The target is a response regulator transcription factor from Chloroflexota, possibly a single domain of it: MIKILLIDDEPNVIQGWRMRLALEDDLAVVGDARDLETAPLLARATQPDVILLDLMLTGRNGADLIPHLFKAAPGCRIIVVSIYDNAGNRYLAMQAGAAAFVAKQESPEMLLTTIRAVMA

The starting design is a 71-residue minibinder: DVDELISVLIELYKKGANRKGFLKALKKIMKPYSDDPELTELVEKLIKSDDKKERADRLLEIIIAIQARRD

Structure prediction before any mutation:
């Protein structure tokens, strides 16, 4: 069972991912957070295997969370998921230590494949 | 109104295909978006889907497309 924490400030996106991920027997969403302050607290409380992290959180750069998430949940893998897919954002995410970057516009199956790959 | 649309689409997903009353409501709620061909196409794909994973995928695509338009 792969434990997943969702970090996104859009409630509808969170709900859509919860609905899609619930169809996968090997995945469990253990929480969701919508801002920079609560996300590390929830990561510590739930100890997720994978964190799905949006780059834009309430107008702030979500990549700033990455060091705090590693501190809160050592051993987690962070996948950055964003509508802003460009070489600069990909580089920034990978430089900060993300295990992968997935454009939100990709098929949902691309994200599922990536989740399983980073856990392999 | 966007949140209301998404709530209707989530209800369609939960209730499954063959929900004629919900499909009529969906078309009514989508009327303000009738000039948006990308959203219209995604909604038509959702309406035509007949398994739970396909519907969830189409719903996610709609949610993401709406998020992109707000930005």
């Amino acid at each position: 069972m792969i434990k997943i924490l969702l970090i996104d400030d859009e409630p509808n996106v969170i709900q859509g991912w919860r609905m899609r991920l619930a169809l996968e027997d090997d995945l469990a969403v253990v929480g969701d957070a919508r801002d920079l302050e609560t996300a590390p607290l929830l990561a510590r409380a739930t100890q997720p295997d994978v964190i799905l992290l949006d780059l834009m959180l309430t107008g702030r750069n979500g990549a700033d969370l990455i060091p705090h998430l590693f501190k809160a949940a050592p051993g987690c893998r962070i996948i950055v998921v964003s509508i802003y897919d460009n070489a600069g954002n990909r580089y920034l995410a990978m430089q900060a230590g993300a295990a992968a970057f997935v454009a939100k516009q990709e098929s949902p199956e691309m994200l599922l494949t990536t989740i399983r790959a980073v856990m392999a | 109104d966007v949140d209301e649309l998404i709530s209707v689409l989530i209800e369609l997903y939960k209730k499954g295909a063959n929900r004629k009353g919900f499909l009529k409501a969906l078309k009514k709620i989508m009327k303000p978006y009738s000039d948006d061909p990308e959203l219209t196409e995604l909604v038509e794909k959702l309406i035509k889907s007949d398994d739970k994973k396909e519907r969830a995928d189409r719903l996610l695509e709609i949610i993401i497309a709406i998020q992109a338009r707000r930005d």

Below, names such as N12 always mean target residues, and binder residues go by position. The site is a largely nonpolar helical patch (V13, G16, W17, M19, L23, P108) edged by polar E10, N12, R20, E24 and K104. The binder meets it mainly with helix 4, supported by helix 1. All structures and outcomes here are computed, not measured.

## Trial 1

The swaps are L to E at position 60, I to H at 63, Q to L at 67 and D to Y at 71. The old residues touch W17, V13, K104 and Y84, respectively. Predicted binding is severely impaired. No reliable pose emerges, perhaps because polar groups now face the nonpolar patch.

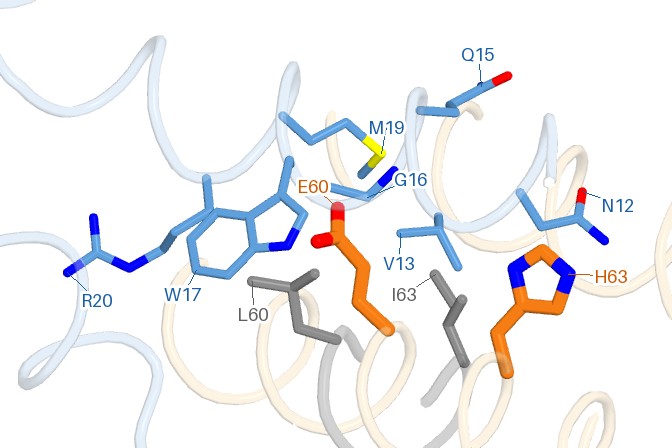
L to E at 60 and I to H at 63, overlaid on the earlier pose near V13 and W17, with old side chains gray, new ones orange and target residues blue. Only one of the repeated predictions is pictured each time, with dashes for its possible hydrogen bonds; the discussion ignores those that don't recur across predictions.

## Trial 2

Q to F at position 67 replaces a side chain that touches E10 and I83 and hydrogen-bonds to K104. The modelled interaction is undermined. The ring rests against E10 and N12, and the missing hydrogen bond is a likely cost.

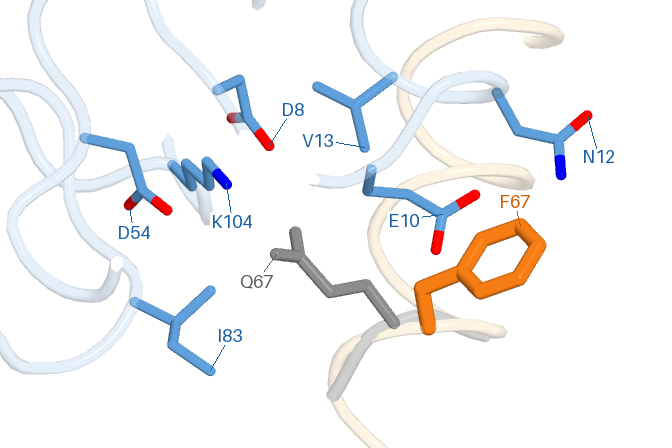
Q to F at 67, near E10, N12 and K104.

## Trial 3

S to P at position 34 alters a loop with no lasting target contact. Relative to the starting design, this is predicted to be a better binder, and the swap is kept. Proline makes no lasting contact either, but it may stiffen the loop.

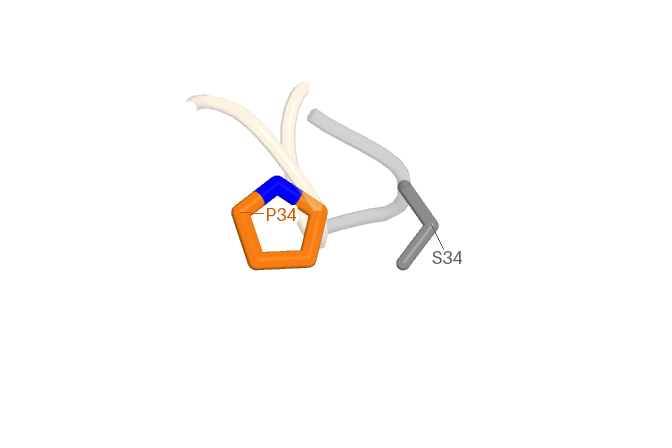
S to P at 34, with no target residue nearby.

## Trial 4

Q to F at position 67 returns on the new background, where glutamine touches E10 and bonds to K104. The computed complex appears much less stable than the best design so far. The ring reaches E10, N12 and V13, but that packing apparently cannot replace the hydrogen bond.

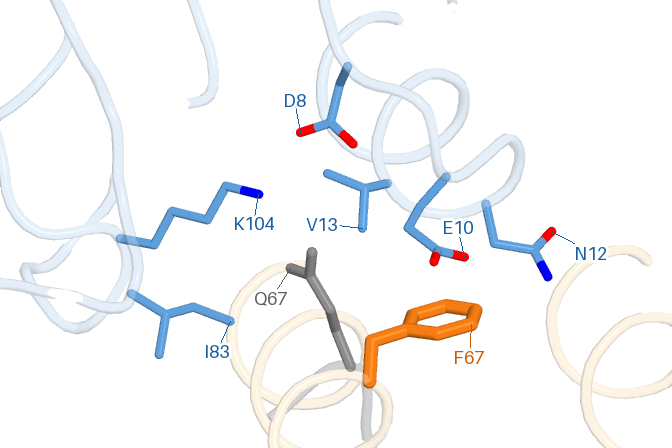
Q to F at 67, near E10, V13 and K104.

## Trial 5

This trial makes I to V at positions 6 and 63, A to G at 56 and D to H at 71. Both isoleucines touch N12, alanine touches M19 and aspartate bonds to Y84. Much predicted affinity is lost. The valines keep their partners and histidine bonds to E10 and Y84, but glycine only grazes M19 and may loosen helix 4.

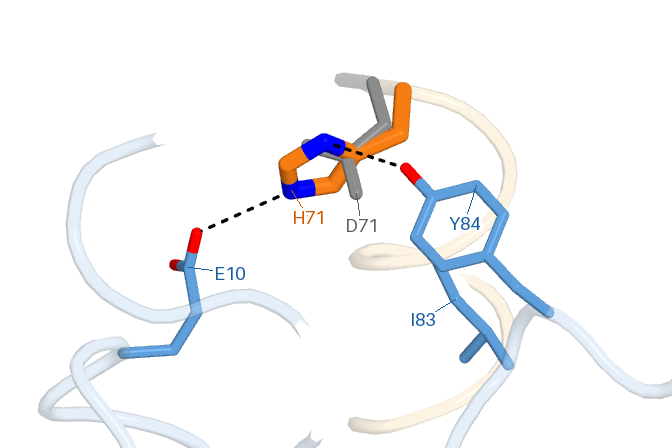
D to H at 71, near E10, I83 and Y84.

## Trial 6

I to Q at position 63 changes a residue lying against N12 and V13. If it is introduced, binding is expected to weaken sharply. The binder finds no dependable pose, which suggests that this spot needs a nonpolar side chain.

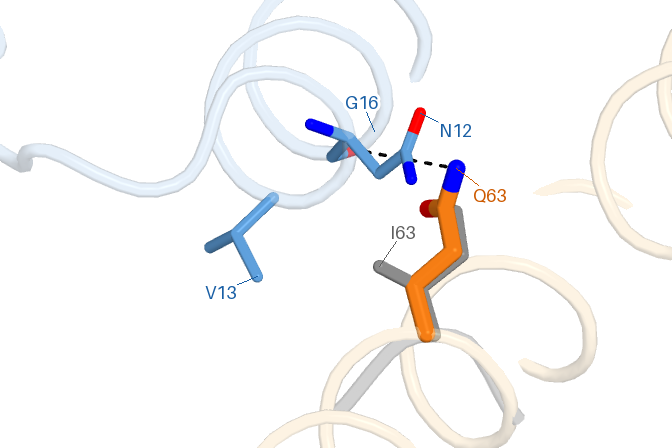
I to Q at 63, near N12, V13 and G16.

## Trial 7

The swaps are S to A at position 49, K to R at 52, L to M at 60 and A to I at 68. The first two have no lasting contact, leucine covers G16, W17, R20 and P108, and alanine grazes I83. Predicted binding is improved, and all four carry forward.

Methionine trades R20 for V13, and isoleucine settles against I83 and Q105. Arginine just brushes L23, while position 49 stays clear. Fuller nonpolar packing at 60 and 68 is a plausible cause, though no swap is tested alone.

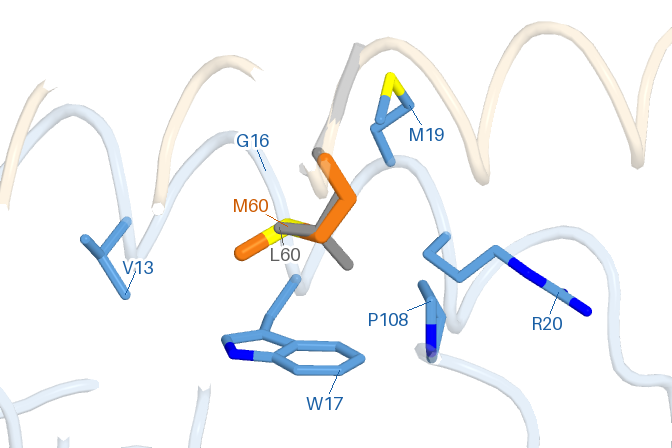
L to M at 60, near V13, G16, W17 and P108.

## Trial 8

This trial makes I to F at position 6, I to L at 10, Y to T at 13 and E to D at 61. The old residues touch N12, Q15, M19 and P108, respectively. The modelled interaction is weakened. Phenylalanine keeps N12 and leucine adds M19, but the shorter threonine and aspartate hardly reach their partners, which may explain the loss.

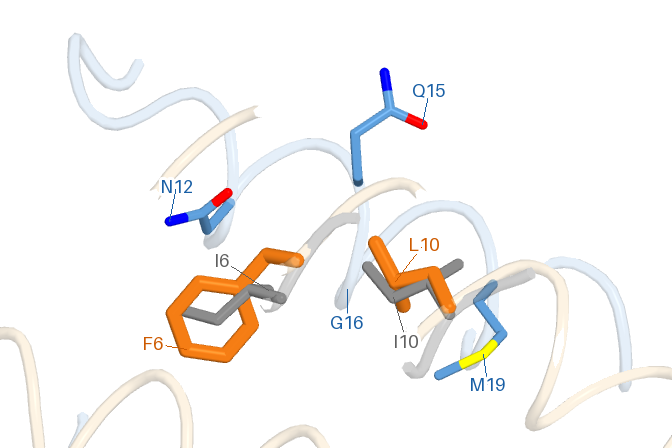
I to L at 10 and I to F at 6, near N12, Q15 and M19.

## Trial 9

V to I at position 43 changes a helix 3 residue outside the interface. Relative to the best design so far, the result is predicted to be a poorer binder. Isoleucine also stays off the target, so contacts do not explain this.

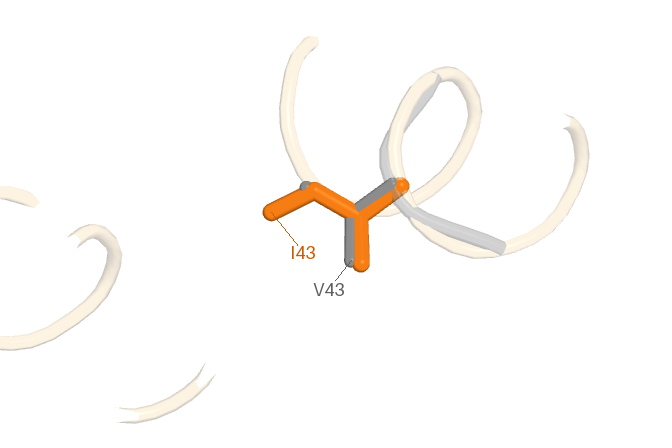
V to I at 43, with no target residue nearby.

## Trial 10

E to K at position 11 reverses a helix 1 charge with no lasting target contact. The computed complex appears about as stable as the best design so far, and the swap is not kept. Lysine likewise finds no partner, probably why little changes.

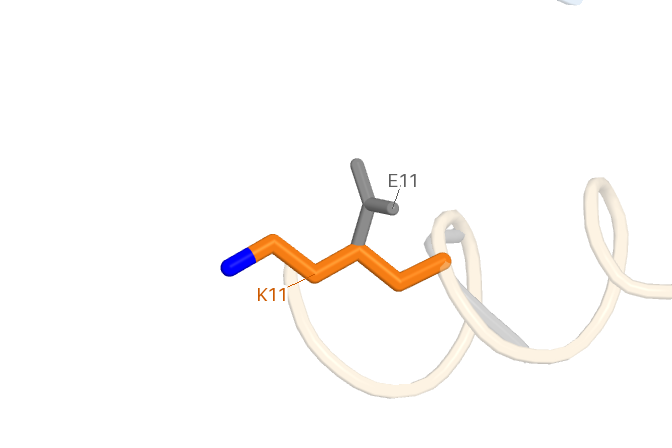
E to K at 11, with no target residue nearby.

## Trial 11

The swaps are I to A at position 6, I to P at 10, A to F at 56 and I to T at 63. The old residues touch N12, Q15, M19 and V13, respectively. Predicted affinity falls steeply. Phenylalanine spans M19, R20 and L23, but positions 59 and 61 lose M19 and P108. Proline may distort helix 1, and threonine may be too polar for V13.

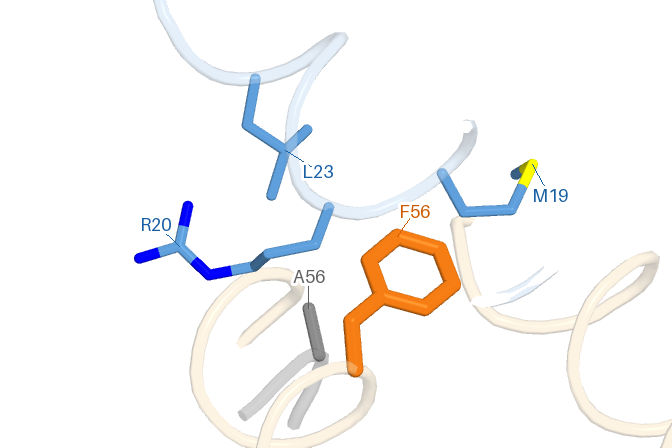
A to F at 56, near M19, R20 and L23.

## Trial 12

This trial makes D to E at position 3, I to T at 10, I to V at 64 and Q to M at 67. The old residues meet N12, Q15, V13 and K104, respectively. With these swaps, binding is expected to weaken greatly. Glutamate only brushes N12, threonine shifts to M19, valine leaves V13 and methionine lies against E10 and V13. Losing the hydrogen bonds to N12 and K104 probably contributes.

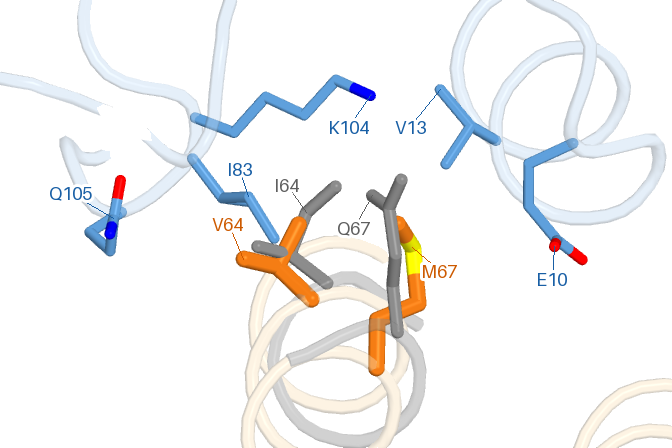
Q to M at 67 and I to V at 64, near E10, V13 and K104.

## Trial 13

The swaps are Y to F at position 13, M to F at 60, I to Q at 63 and I to L at 64. Tyrosine touches M19, and the other three share V13. Predicted binding is badly impaired, with no reliable pose. Glutamine at 63 does this alone in trial 6, so the other swaps cannot be judged.

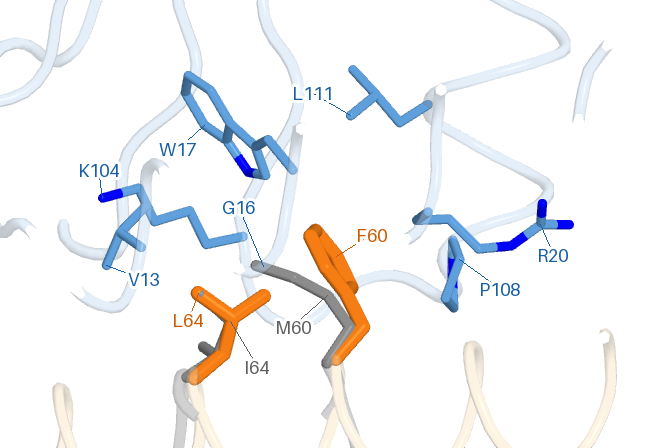
M to F at 60 and I to L at 64, near V13, W17 and K104.

## Trial 14

This trial makes D to S at position 3, D to N at 57, E to D at 61 and D to E at 71. The old residues meet N12, R20, P108 and Y84, respectively. The modelled interaction is undermined. Asparagine hydrogen-bonds to R20 and E109 but gives up the R20 salt bridge, positions 3 and 61 scarcely reach their partners, and glutamate approaches the like-charged E10. Any of these could contribute.

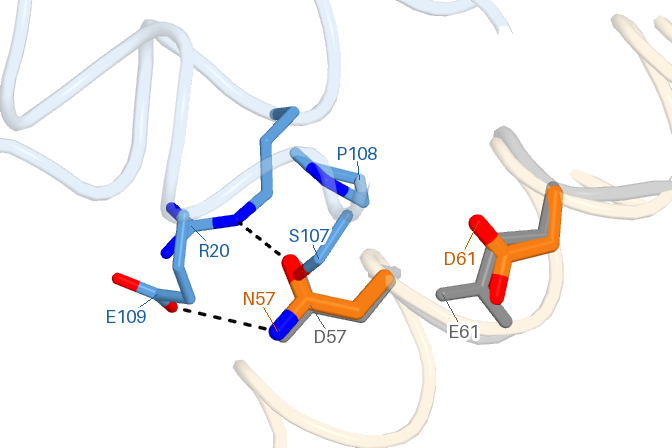
D to N at 57 and E to D at 61, near R20, P108 and E109.

## Trial 15

D to S at position 3, now alone, replaces a residue that both hydrogen-bonds to N12 and rests against it. This makes a poorer predicted binder than the best design so far. Serine keeps a hydrogen bond but not the packing, so aspartate's size or charge may matter.

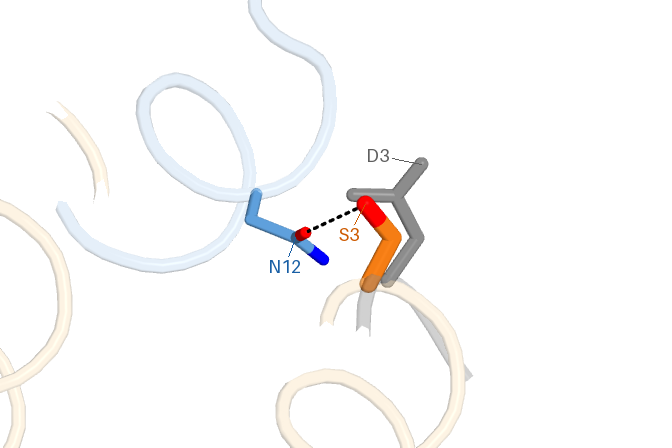
D to S at 3, beside N12.

## Trial 16

The swaps are I to L at position 10, Y to W at 13, K to E at 53 and A to N at 56. Isoleucine touches Q15, tyrosine and alanine touch M19, and lysine forms a salt bridge with E24. The computed complex appears far less stable. Leucine, tryptophan and asparagine all contact M19. Glutamate pairs with R20 but sits near E24 and E109, where repulsion may outweigh the new contacts.

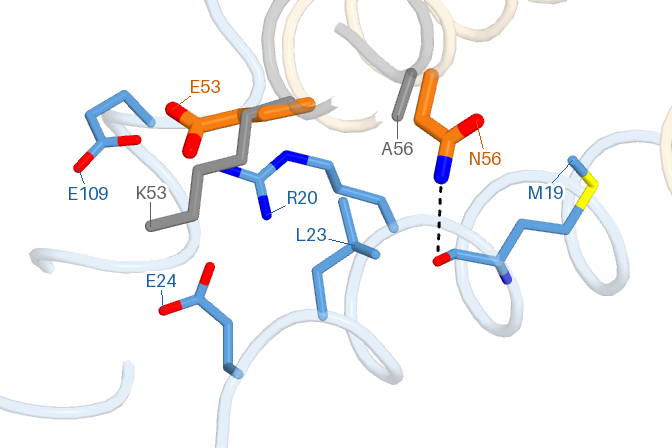
K to E at 53 and A to N at 56, near M19, R20 and E24.

## Trial 17

This trial makes K to I at position 53, L to P at 59, I to H at 64 and Q to V at 67. The old residues meet E24, M19, V13 and K104, respectively. Much predicted affinity is lost, and no pose is trustworthy. Proline may break helix 4, and the new residues at 53 and 67 cannot make the old polar bonds.

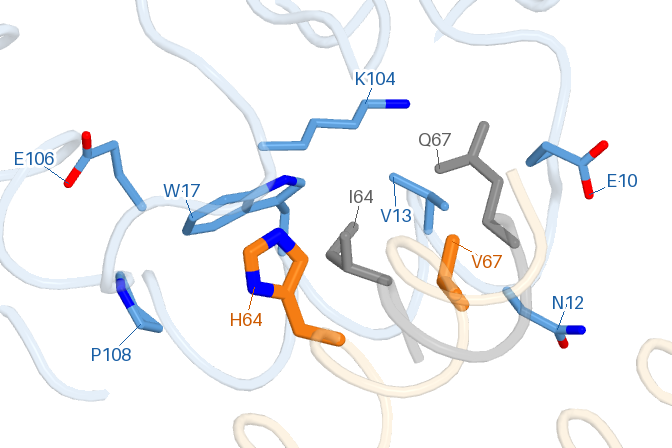
Q to V at 67 and I to H at 64, overlaid on the earlier pose near E10, V13 and K104.

## The best design and what the target wants

Trial 7 gives the best design overall: DVDELISVLIELYKKGANRKGFLKALKKIMKPYPDDPELTELVEKLIKADDRKERADRLMEIIIAIQIRRD

It carries P at position 34, A at 49, R at 52, M at 60 and I at 68, and is predicted to bind far better than the start.

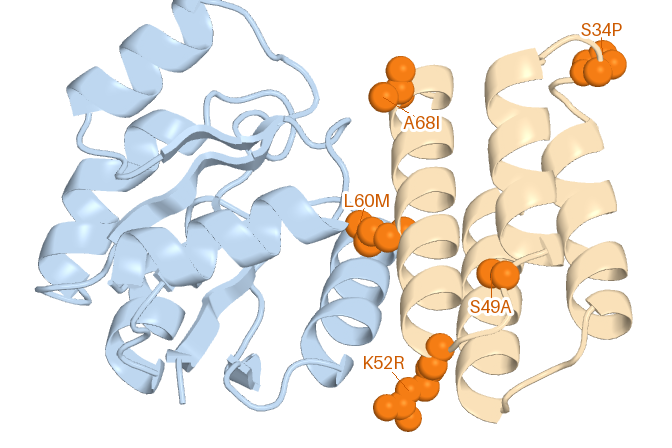
The final complex, with the target pale blue, the binder pale orange and side chains that differ from the start as orange spheres.

The predictions favor an unbroken helix 4 with a nonpolar face: positions 56 and 59 on M19, and 60, 63 and 64 around V13. Isoleucine at 63 has the most direct support, while M at 60 and I at 68 are favored only as part of a group. Around this face, they favor matched polar partners: Q at 67 for K104, D at 3 for N12 and, less certainly, K at 53 for E24 and D at 57 for R20. Away from the target, they prefer P at 34 and V at 43.

They disfavor glutamine at 63 and phenylalanine at 67. Grouped swaps also argue, more tentatively, against proline in the contacting helices, acidic residues at 53 or 60, and shorter side chains at 13 and 61.